Designing an antibody Fv against a HicB family antitoxin

How can a binder grip a surface that mixes charged carboxylates, strand backbone and hydrophobic side chains? Polar groups need new partners when they give up water, while nonpolar ones need a close fit. That is the problem posed by this site on a type II toxin-antitoxin system HicB family antitoxin from Chloroflexota. All structures and binding effects here are computed predictions, not measurements.

Target: MTRYRLPIEIQFLEEGYYLATSPALPGFLVQAETVEEVLRLAPGVAQRLIEAMREKGVPLPQALQSIEPPFHAELLVPV

Starting Fv: VH: QVQLVESGPGRVKPSQTLSLTCTVSGDSISDFQYDWNWIRQPAGKELEWIGRIFGTGLARYNPSLKSRVTISVDRSKNEFSLTLNSVTAADTAVYFCGRKKILSKSVYWGQGTLVTVSS VL: AIQMTQSPSTLSASVGDRVTITCRASQDIKSSLAWYQQKPGKAPKLLIYDTSKLESGVPTRFSGSGSGTEFTLTISSLQPDDFASYYCQQGRRDWTFGRGTKVEIK

This is the structural model for those sequences.
């Protein structure tokens, strides 16, 4: 199984939704009412986009790097 | 060249379920840059937003209708649908589907379809 | 829910008049406001979105302004095609519409 590093930016929109975008994956957009829901949905949206690009023969962006263990991650911790 | 076409029965009996479909052409229902909306207008009255569905399948409904409404997608047919339960004469309206482009905030509307709730 | 108060409900005007329609939101909606034109039997036509951005193909005599809770649609010189109903819409989570302003020939 290949894993990719997907950097995302999450903004709060004037419409009252959170929006995730990624500089590494154009077309990646995830809206939800909470940050937690955005984070839950993000892997599936990214996976569908990557699969669609491969099916159409579109090369993956160079900024989307495959990764191997050890993995590094950051959490948003509410207190 | 996007086109949104509402379809369904022109008449529904009281207490039954209204079901409508919006067929999308020129864009993909799965494209994450859009969300998909249902709006209605009773004759001579203001427009009422019914709800929306995101490309992820998450939906949000007008609180006044939430207990009776379901919006869903059919990716294989490039369609999204409205189900409204337990209809009354107050649900008689022209029903529109709408595509909102998330970043620009512009909305493209279908032509609308009249649904009459009567015996 | 965010309530939209639109005024006037009816407006009589002549061709060439400057027409102003106002819309007040019950809470701060930032710039998330759209204006629509609707003629009988037709779908609403988007004129202005995000307060002041003109939709493609809409004449420049239409303009929008405002922010927060107070918004205005202006038609600088009314044309025969502009006799219609106009609606504001707030575009936050749960869209809500004004009750409309009917612009009639004087």
């Amino acid at each position: 199984m290949t894993r990719y590093r997907l950097p995302i930016e999450i903004q709060f929109l004037e419409e009252g939704y959170y929006l995730a975008t990624s500089p590494a994956l154009p077309g990646f957009l995830v809206q939800a009412e909470t940050v937690e829901e955005v984070l839950r949905l993000a892997p599936g949206v990214a996976q569908r986009l990557i699969e669609a690009m491969r099916e159409k023969g579109v090369p993956l962006p160079q900024a989307l790097q495959s990764i191997e263990p050890p993995f590094h991650a950051e959490l948003l911790v509410p207190v | 060249q996007v086109q949104l076409v509402e379809s369904g029965p022109g008449r529904v009996k009281p207490s039954q379920t209204l079901s409508l479909t919006c067929t999308v052409s020129g864009d993909s229902i799965s494209d994450f840059q859009y969300d998909w909306n249902w709006i209605r207008q009773p004759a001579g009255k203001e427009l009422e937003w019914i709800g929306r569905i995101f490309g992820t399948g998450l939906a949000r409904y007008n609180p006044s209708l939430k207990s009776r409404v379901t919006i869903s997608v059919d990716r294989s047919k490039n369609e999204f649908s409205l189900t409204l339960n337990s209809v009354t004469a107050a649900d008689t309206a022209v029903y529109f589907c709408g595509r909102k482009k998330i970043l620009s905030k512009s909305v493209y509307w279908g032509q609308g379809t009249l649904v009459t709730v009567s015996s | 829910a965010i309530q939209m108060t639109q005024s006037p409900s009816t407006l009589s005007a002549s061709v060439g008049d400057r027409v102003t329609i106002t819309c007040r939101a019950s809470q701060d909606i930032k710039s998330s406001l759209a204006w629509y034109q609707q003629k009988p039997g037709k779908a609403p036509k988007l004129l202005i979105y995000d307060t002041s951005k003109l939709e493609s193909g809409v004449p420049t005599r239409f303009s929008g302004s405002g922010s927060g809770t107070e918004f205005t649609l202006t038609i600088s010189s009314l044309q025969p095609d502009d006799f219609a109903s106009y609606y504001c819409q707030q575009g936050r989570r749960d869209w809500t519409f004004g009750r409309g302003t009917k612009v009639e020939i004087k």

Binder residues carry H: or L: for the heavy or light chain, and target residues have no prefix. Numbering is sequential along each chain. Each variant is made from, and compared with, the parent sequence, meaning the best design so far.

1. What happens when H:R52->Y in CDR-H2 is paired with L:S32->N in CDR-L1? The modelled interaction gets weaker, and the parent sequence stays. H:R52 hydrogen-bonds to Y17 in the parent, while L:S32 has no stable contact. The variant cannot be placed reliably. Trading a flexible cation for a rigid ring may be the cost, but the two edits cannot be separated.

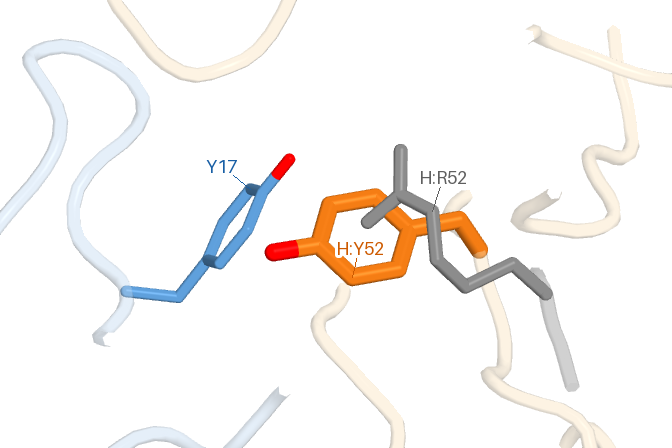
H:R52->Y is shown near Y17, with the old side chain gray, the new one orange and target residues blue. The close-ups each come from a single predicted structure, whose polar contacts are dashed; a bond that most other predictions lack is treated as absent in the text.

2. How does the Fv respond to H:K105->R in CDR-H3 with L:R93->Y in CDR-L3? The modelled interaction gets stronger, and both edits are carried forward. H:K105 has no lasting contact, whereas H:R105 forms a salt bridge with E15. L:R93 only grazes E15 and G16, but L:Y93 packs against E14. H:R52 and H:R60 also gain hydrogen bonds to the E15 backbone, and H:R60 rests against that residue. Arginine's broad charged tip and tyrosine's flat face plausibly both suit these glutamates.

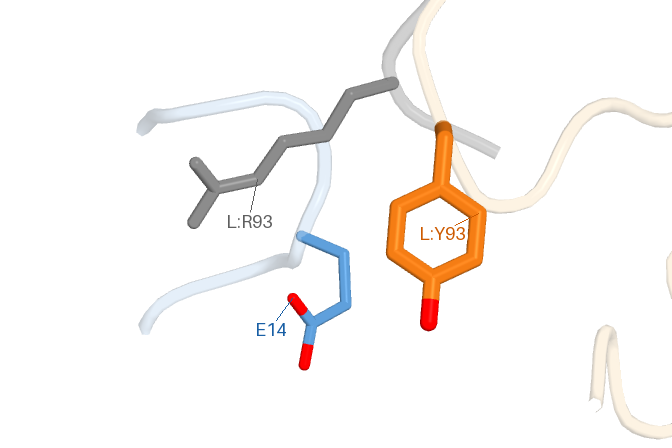
L:R93->Y is shown beside E14, with the old binder laid onto the new pose.

3. What follows from two smaller side chains, H:F32->N in CDR-H1 and H:I102->V in CDR-H3? Together they strengthen the modelled interaction and enter the parent sequence. H:F32 lies against V30 and V45; H:N32 instead hydrogen-bonds to the L29 backbone, keeping the position's backbone bond to Q31. H:V102 retains the isoleucine's packing on L19 but not on Q31. H:R60 gains contact with G16 and loses its bond to the E15 backbone, and L:R92 loses a salt bridge with E14. Satisfying a backbone polar group may outweigh these losses, though neither edit is tested alone.

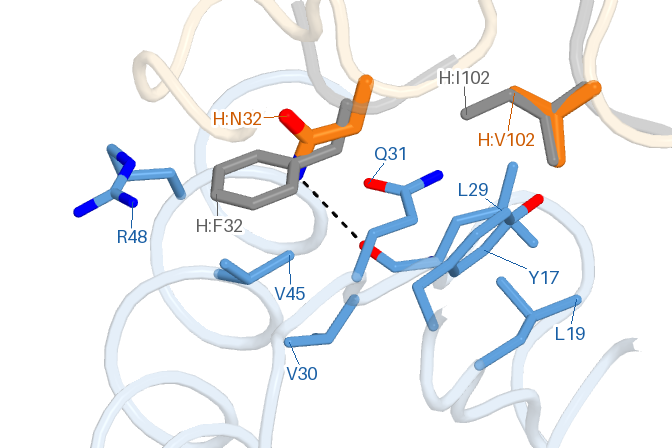
H:F32->N and H:I102->V are shown with Y17, L19, L29, V30, Q31, V45 and R48.

4. What do H:Q33->E in CDR-H1 and H:F54->W in CDR-H2 do together? The modelled interaction becomes much weaker, so neither is kept. In the parent, H:Q33 brushes L29 and H:F54 packs against Y17 and Q31. The variant has no dependable pose to inspect. A charge near a leucine could be unfavorable, as could the larger ring.

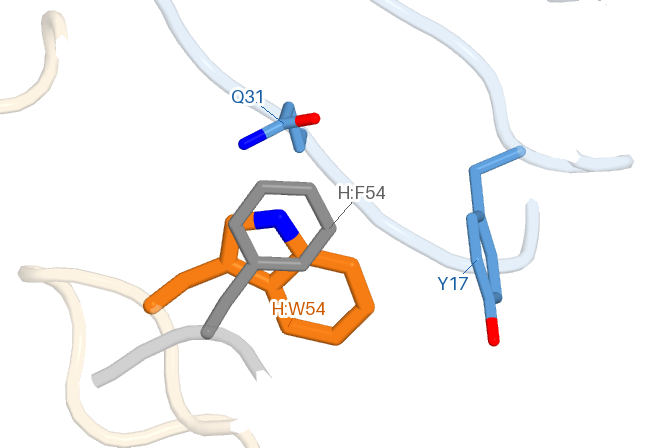
H:F54->W is shown with Y17 and Q31.

5. What is the effect of L:S32->L in CDR-L1 with L:G91->S in CDR-L3? The modelled interaction grows stronger, and this variant becomes the parent sequence. Neither residue at L:32 holds a contact, and L:S91 skims E15 just as the glycine does. Elsewhere, L:R92 regains its salt bridge with E14, while H:D35 comes close to the like-charged E15. The edited residues' own contacts do not explain the gain; an indirect effect on loop shape is possible.

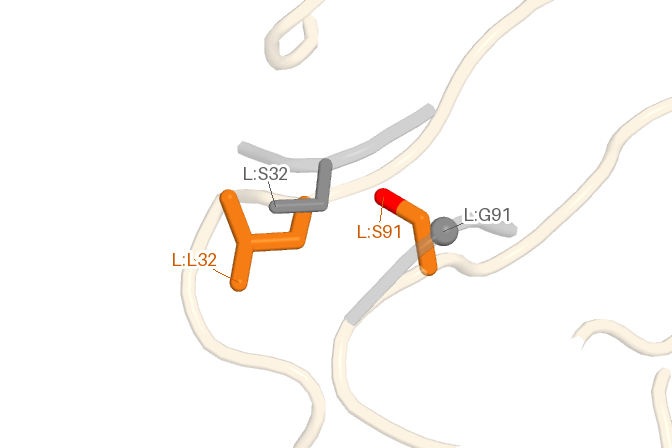
L:G91->S and L:S32->L are shown, with no target residue close enough to be drawn.

6. How do H:R60->K in CDR-H2 and H:K100->H in CDR-H3 fare? They leave the modelled interaction far weaker and are discarded. H:R60 packs against E15 and G16, while H:K60 packs on E15 and bonds to its backbone. H:K100 forms a salt bridge with E15, but H:H100 makes no stable contact, and H:R52 loses its backbone partner too. Histidine is shorter than lysine and mostly uncharged at neutral pH, so it probably cannot serve the carboxylate.

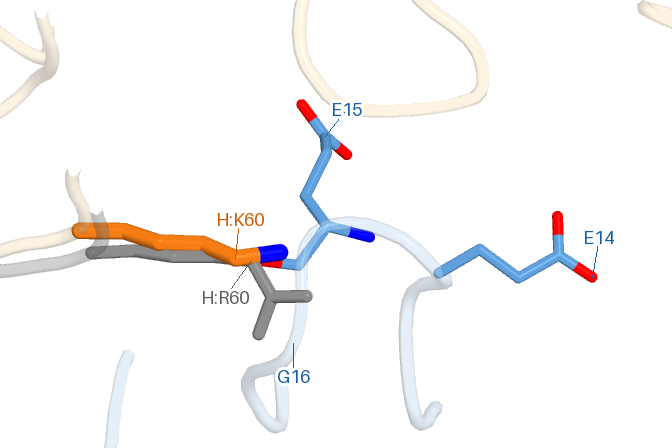
H:R60->K is shown with E14, E15 and G16.

7. What if H:R60->K comes with H:R52->E? Again the modelled interaction is much weaker, and the parent sequence stands. No trustworthy pose emerges. The parent's H:R52 donates a hydrogen bond to the E15 backbone, which glutamate cannot do, and the edit brings negative charge toward an acidic loop. That is a likely cause, although the change at H:60 may contribute.

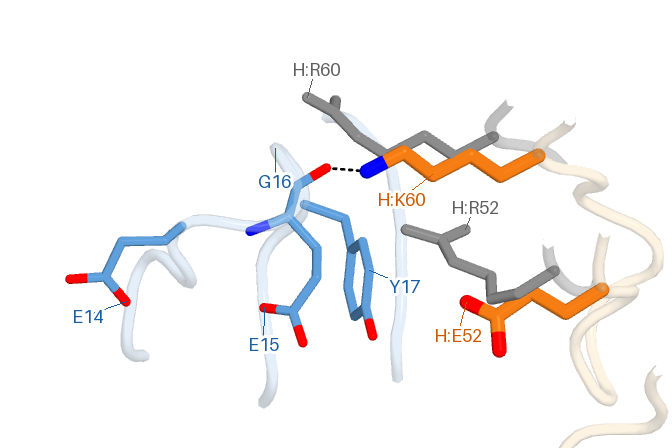
H:R60->K and H:R52->E are shown with E14, E15, G16 and Y17.

8. What comes of the neighboring CDR-H3 edits H:K100->H and H:K101->S? The modelled interaction weakens sharply, and both are dropped. H:K101 has no regular target contact in the parent, whereas H:K100 pairs with E15. The variant's placement is uncertain, but removing two positive charges would be expected to reduce attraction to the glutamates.

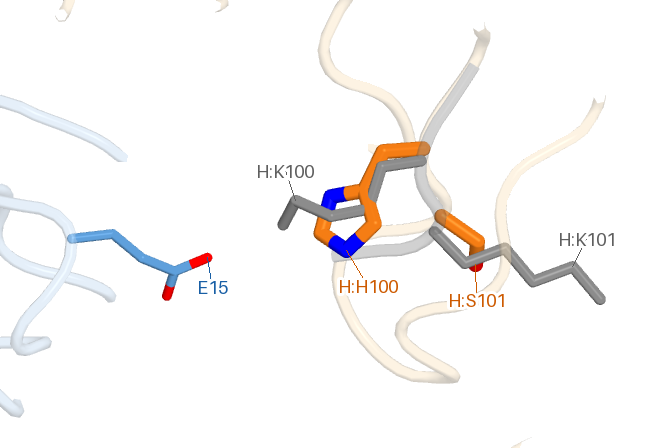
H:K100->H and H:K101->S are shown with E15.

9. And if H:K100->H is combined with L:T51->A in CDR-L2? The result is a far weaker modelled interaction, leaving the parent sequence in place. Neither threonine nor alanine at L:51 engages the target, while H:100 goes from a salt bridge to a glancing contact with E15. This points toward the lost lysine, without strictly isolating it. H:D35 is no longer close to E15, but any relief from repulsion seems insufficient.

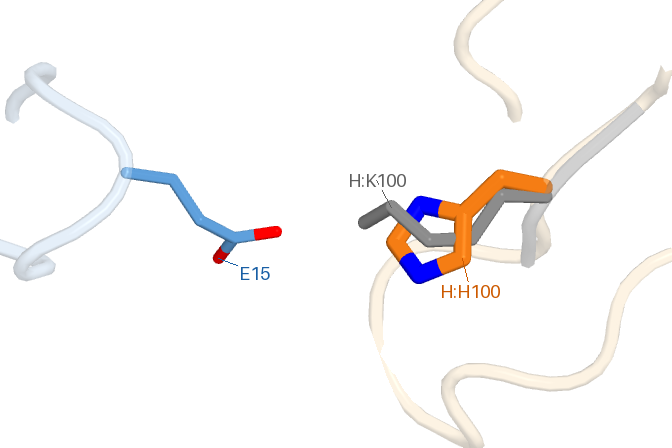
H:K100->H is shown beside E15.

10. What does H:Q33->E do alongside L:Y93->G? The modelled interaction gets much weaker, and the variant is set aside. H:E33 brushes L29 just as glutamine does. L:G93, having no side chain, replaces the tyrosine's packing on E14 with faint contact to E14 and E15. Lost packing and a looser loop are plausible causes, as is the added negative charge.

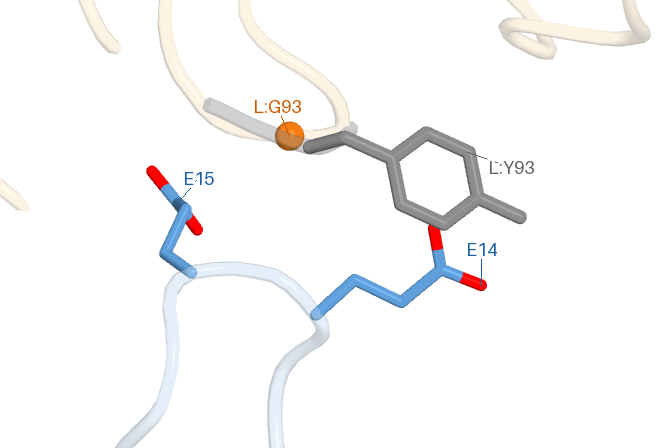
L:Y93->G is shown with E14 and E15.

11. How does H:R52->T fare with the reversion L:Y93->R? This pair greatly weakens the modelled interaction and is not kept. H:T52 loses the arginine's bond to the E15 backbone, and L:R93 only grazes E14 and E15. H:T56 gains packing on V30 and L41 and a bond to the Q31 backbone, but H:N32 loses its own bond to Q31 and H:R60 stops packing on E15. The new contacts apparently cannot replace the hold on the acidic loop.

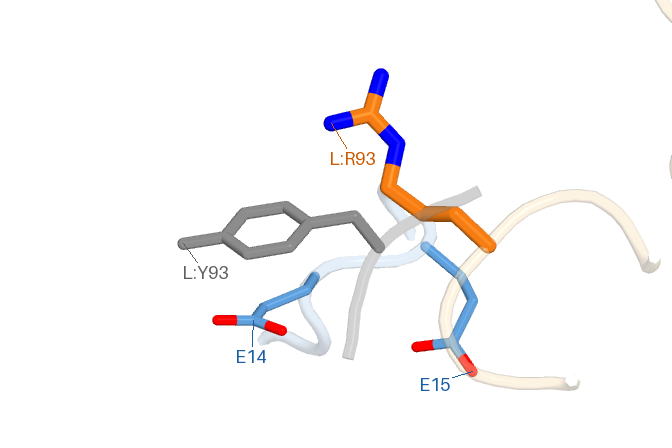
L:Y93->R is shown with E14 and E15.

12. What about two arginines, from H:K100->R and L:Y93->R? The modelled interaction is far weaker, so the parent sequence remains. H:R100 keeps the salt bridge with E15, L:R93 exchanges the tyrosine's packing for a salt bridge with E14, and H:R52 gains packing on Y17. These contacts do not account for the loss. Shape or crowding among cations may matter, and an extra salt bridge is no guarantee of better predicted binding.

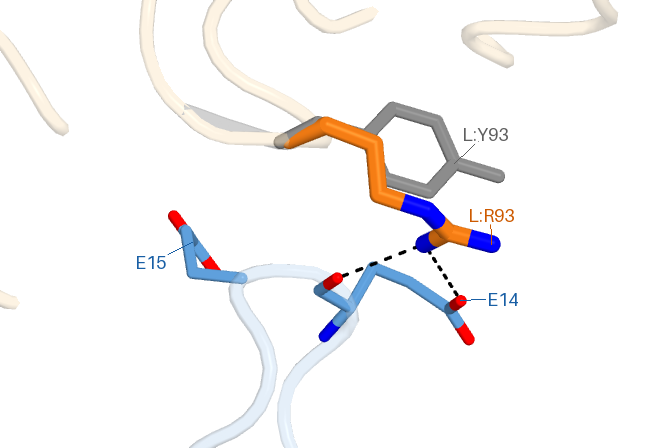
L:Y93->R is shown with E14 and E15, with the old binder laid onto the new pose.

13. What happens when H:K100->H meets L:Y93->G? The modelled interaction weakens greatly, and neither edit is retained. The pair removes the lysine that pairs with E15 and the ring that rests on E14. No reliable pose is found, which is consistent with loosening the grip on both glutamates at once.

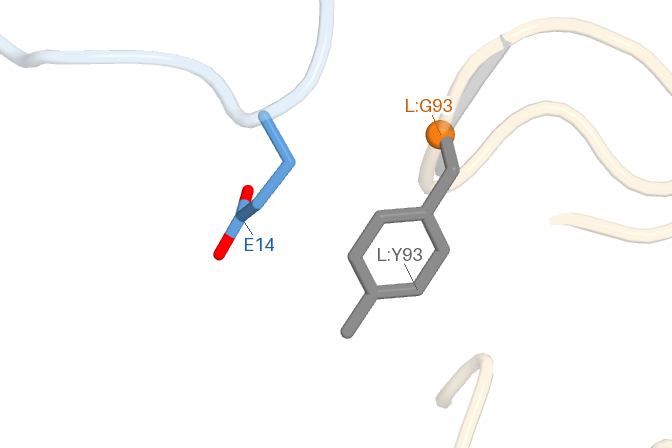
L:Y93->G is shown near E14, with the variant laid onto the earlier design's pose.

14. How does CDR-H2 respond to H:F54->E and H:R60->D? The modelled interaction becomes far weaker, and the parent sequence is unchanged. Carboxylates replace the ring against Y17 and Q31 and the arginine against E15 and G16. The binding geometry is unresolved, so lost packing and repulsion from the acidic loop are only inferred causes.

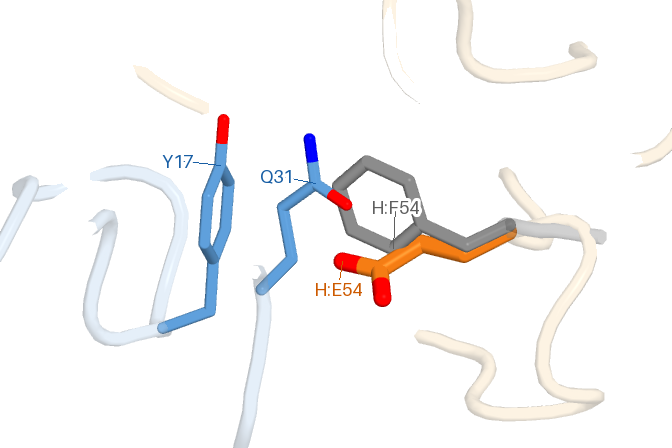
H:F54->E is shown with Y17 and Q31, with the variant laid onto the earlier design's pose.

15. What do the aromatic edits H:R52->F and H:F54->W bring? They give a much weaker modelled interaction and are not carried forward. H:F52 packs on Y17 instead of bonding to the E15 backbone, and H:W54 adds A32 to the phenylalanine's contacts with Y17 and Q31. The pose shifts: H:N32 packs on L29, H:L58 leaves E33 for E37 and L41, and H:R60 loses its packing on E15. Added ring contact seems a poor trade for the polar anchor.

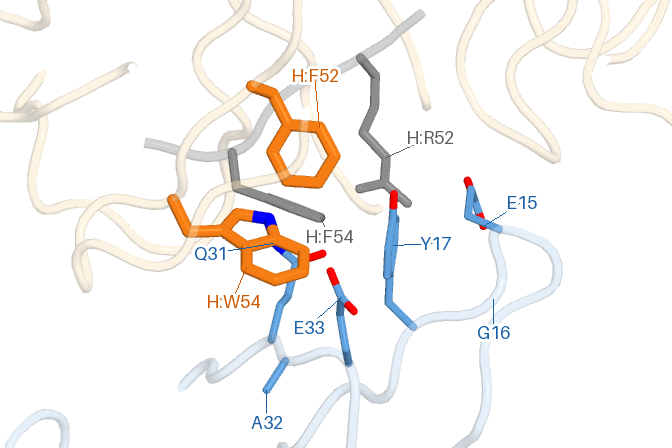
H:F54->W and H:R52->F are shown with E15, G16, Y17, Q31, A32 and E33.

16. What results from H:R52->T with L:Y93->F? The modelled interaction gets far weaker, and the parent sequence stays. L:F93 preserves the packing on E14, but H:T52 loses the bond to the E15 backbone. The surrounding contacts rearrange just as in variant 11. Since both variants share the threonine and differ at L:93, losing H:R52 is the likeliest common cause.

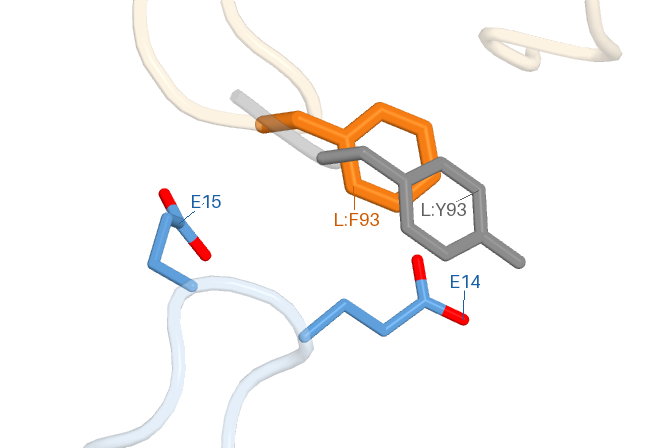
L:Y93->F is shown with E14 and E15.

The best design overall is variant 5, which carries H:F32->N, H:I102->V, H:K105->R, L:S32->L, L:G91->S and L:R93->Y. Its modelled interaction is far stronger than that of the starting Fv, and its interface is predicted with confidence.

Final Fv: VH: QVQLVESGPGRVKPSQTLSLTCTVSGDSISDNQYDWNWIRQPAGKELEWIGRIFGTGLARYNPSLKSRVTISVDRSKNEFSLTLNSVTAADTAVYFCGRKKVLSRSVYWGQGTLVTVSS VL: AIQMTQSPSTLSASVGDRVTITCRASQDIKSLLAWYQQKPGKAPKLLIYDTSKLESGVPTRFSGSGSGTEFTLTISSLQPDDFASYYCQQSRYDWTFGRGTKVEIK

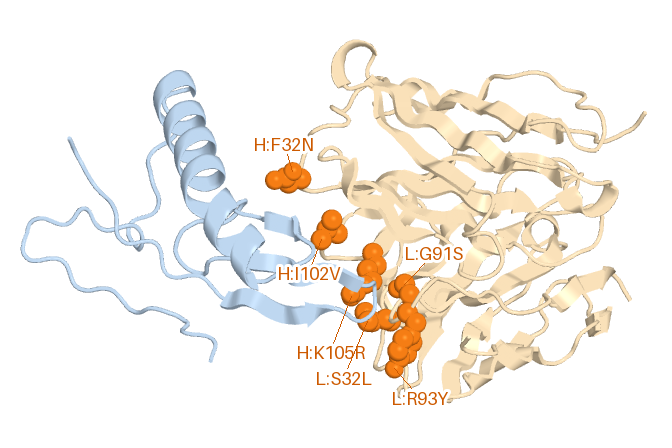
The final complex is shown with the target pale blue, the binder pale orange and side chains that differ from the start as orange spheres.

What, then, does this target want? The predictions favor long cationic side chains around E15: H:K100 and H:R105 for salt bridges, H:R52 for a hydrogen bond to its backbone, and H:R60 lying against E15 and G16. At E14 they favor the charge of L:R92 beside the aromatic ring of L:Y93.

Across the rest of the site, they favor a small polar residue, H:N32, bonding to L29 and Q31, and moderately sized hydrophobic groups: H:F54 on Y17 and Q31, H:L58 on A32 and E33, H:V102 on L19 and H:L103 on L29. L:L32 and L:S91 accompany a predicted gain despite little direct contact.

Because the edits come in pairs, the warnings for single positions are inferences. The predictions disfavor replacing H:R52 or H:K100, putting glycine or arginine at L:93, enlarging H:F54 to tryptophan, and adding carboxylates at H:33 or in CDR-H2. Above all, they favor preserving the fit around E14 and E15 over collecting extra contacts elsewhere.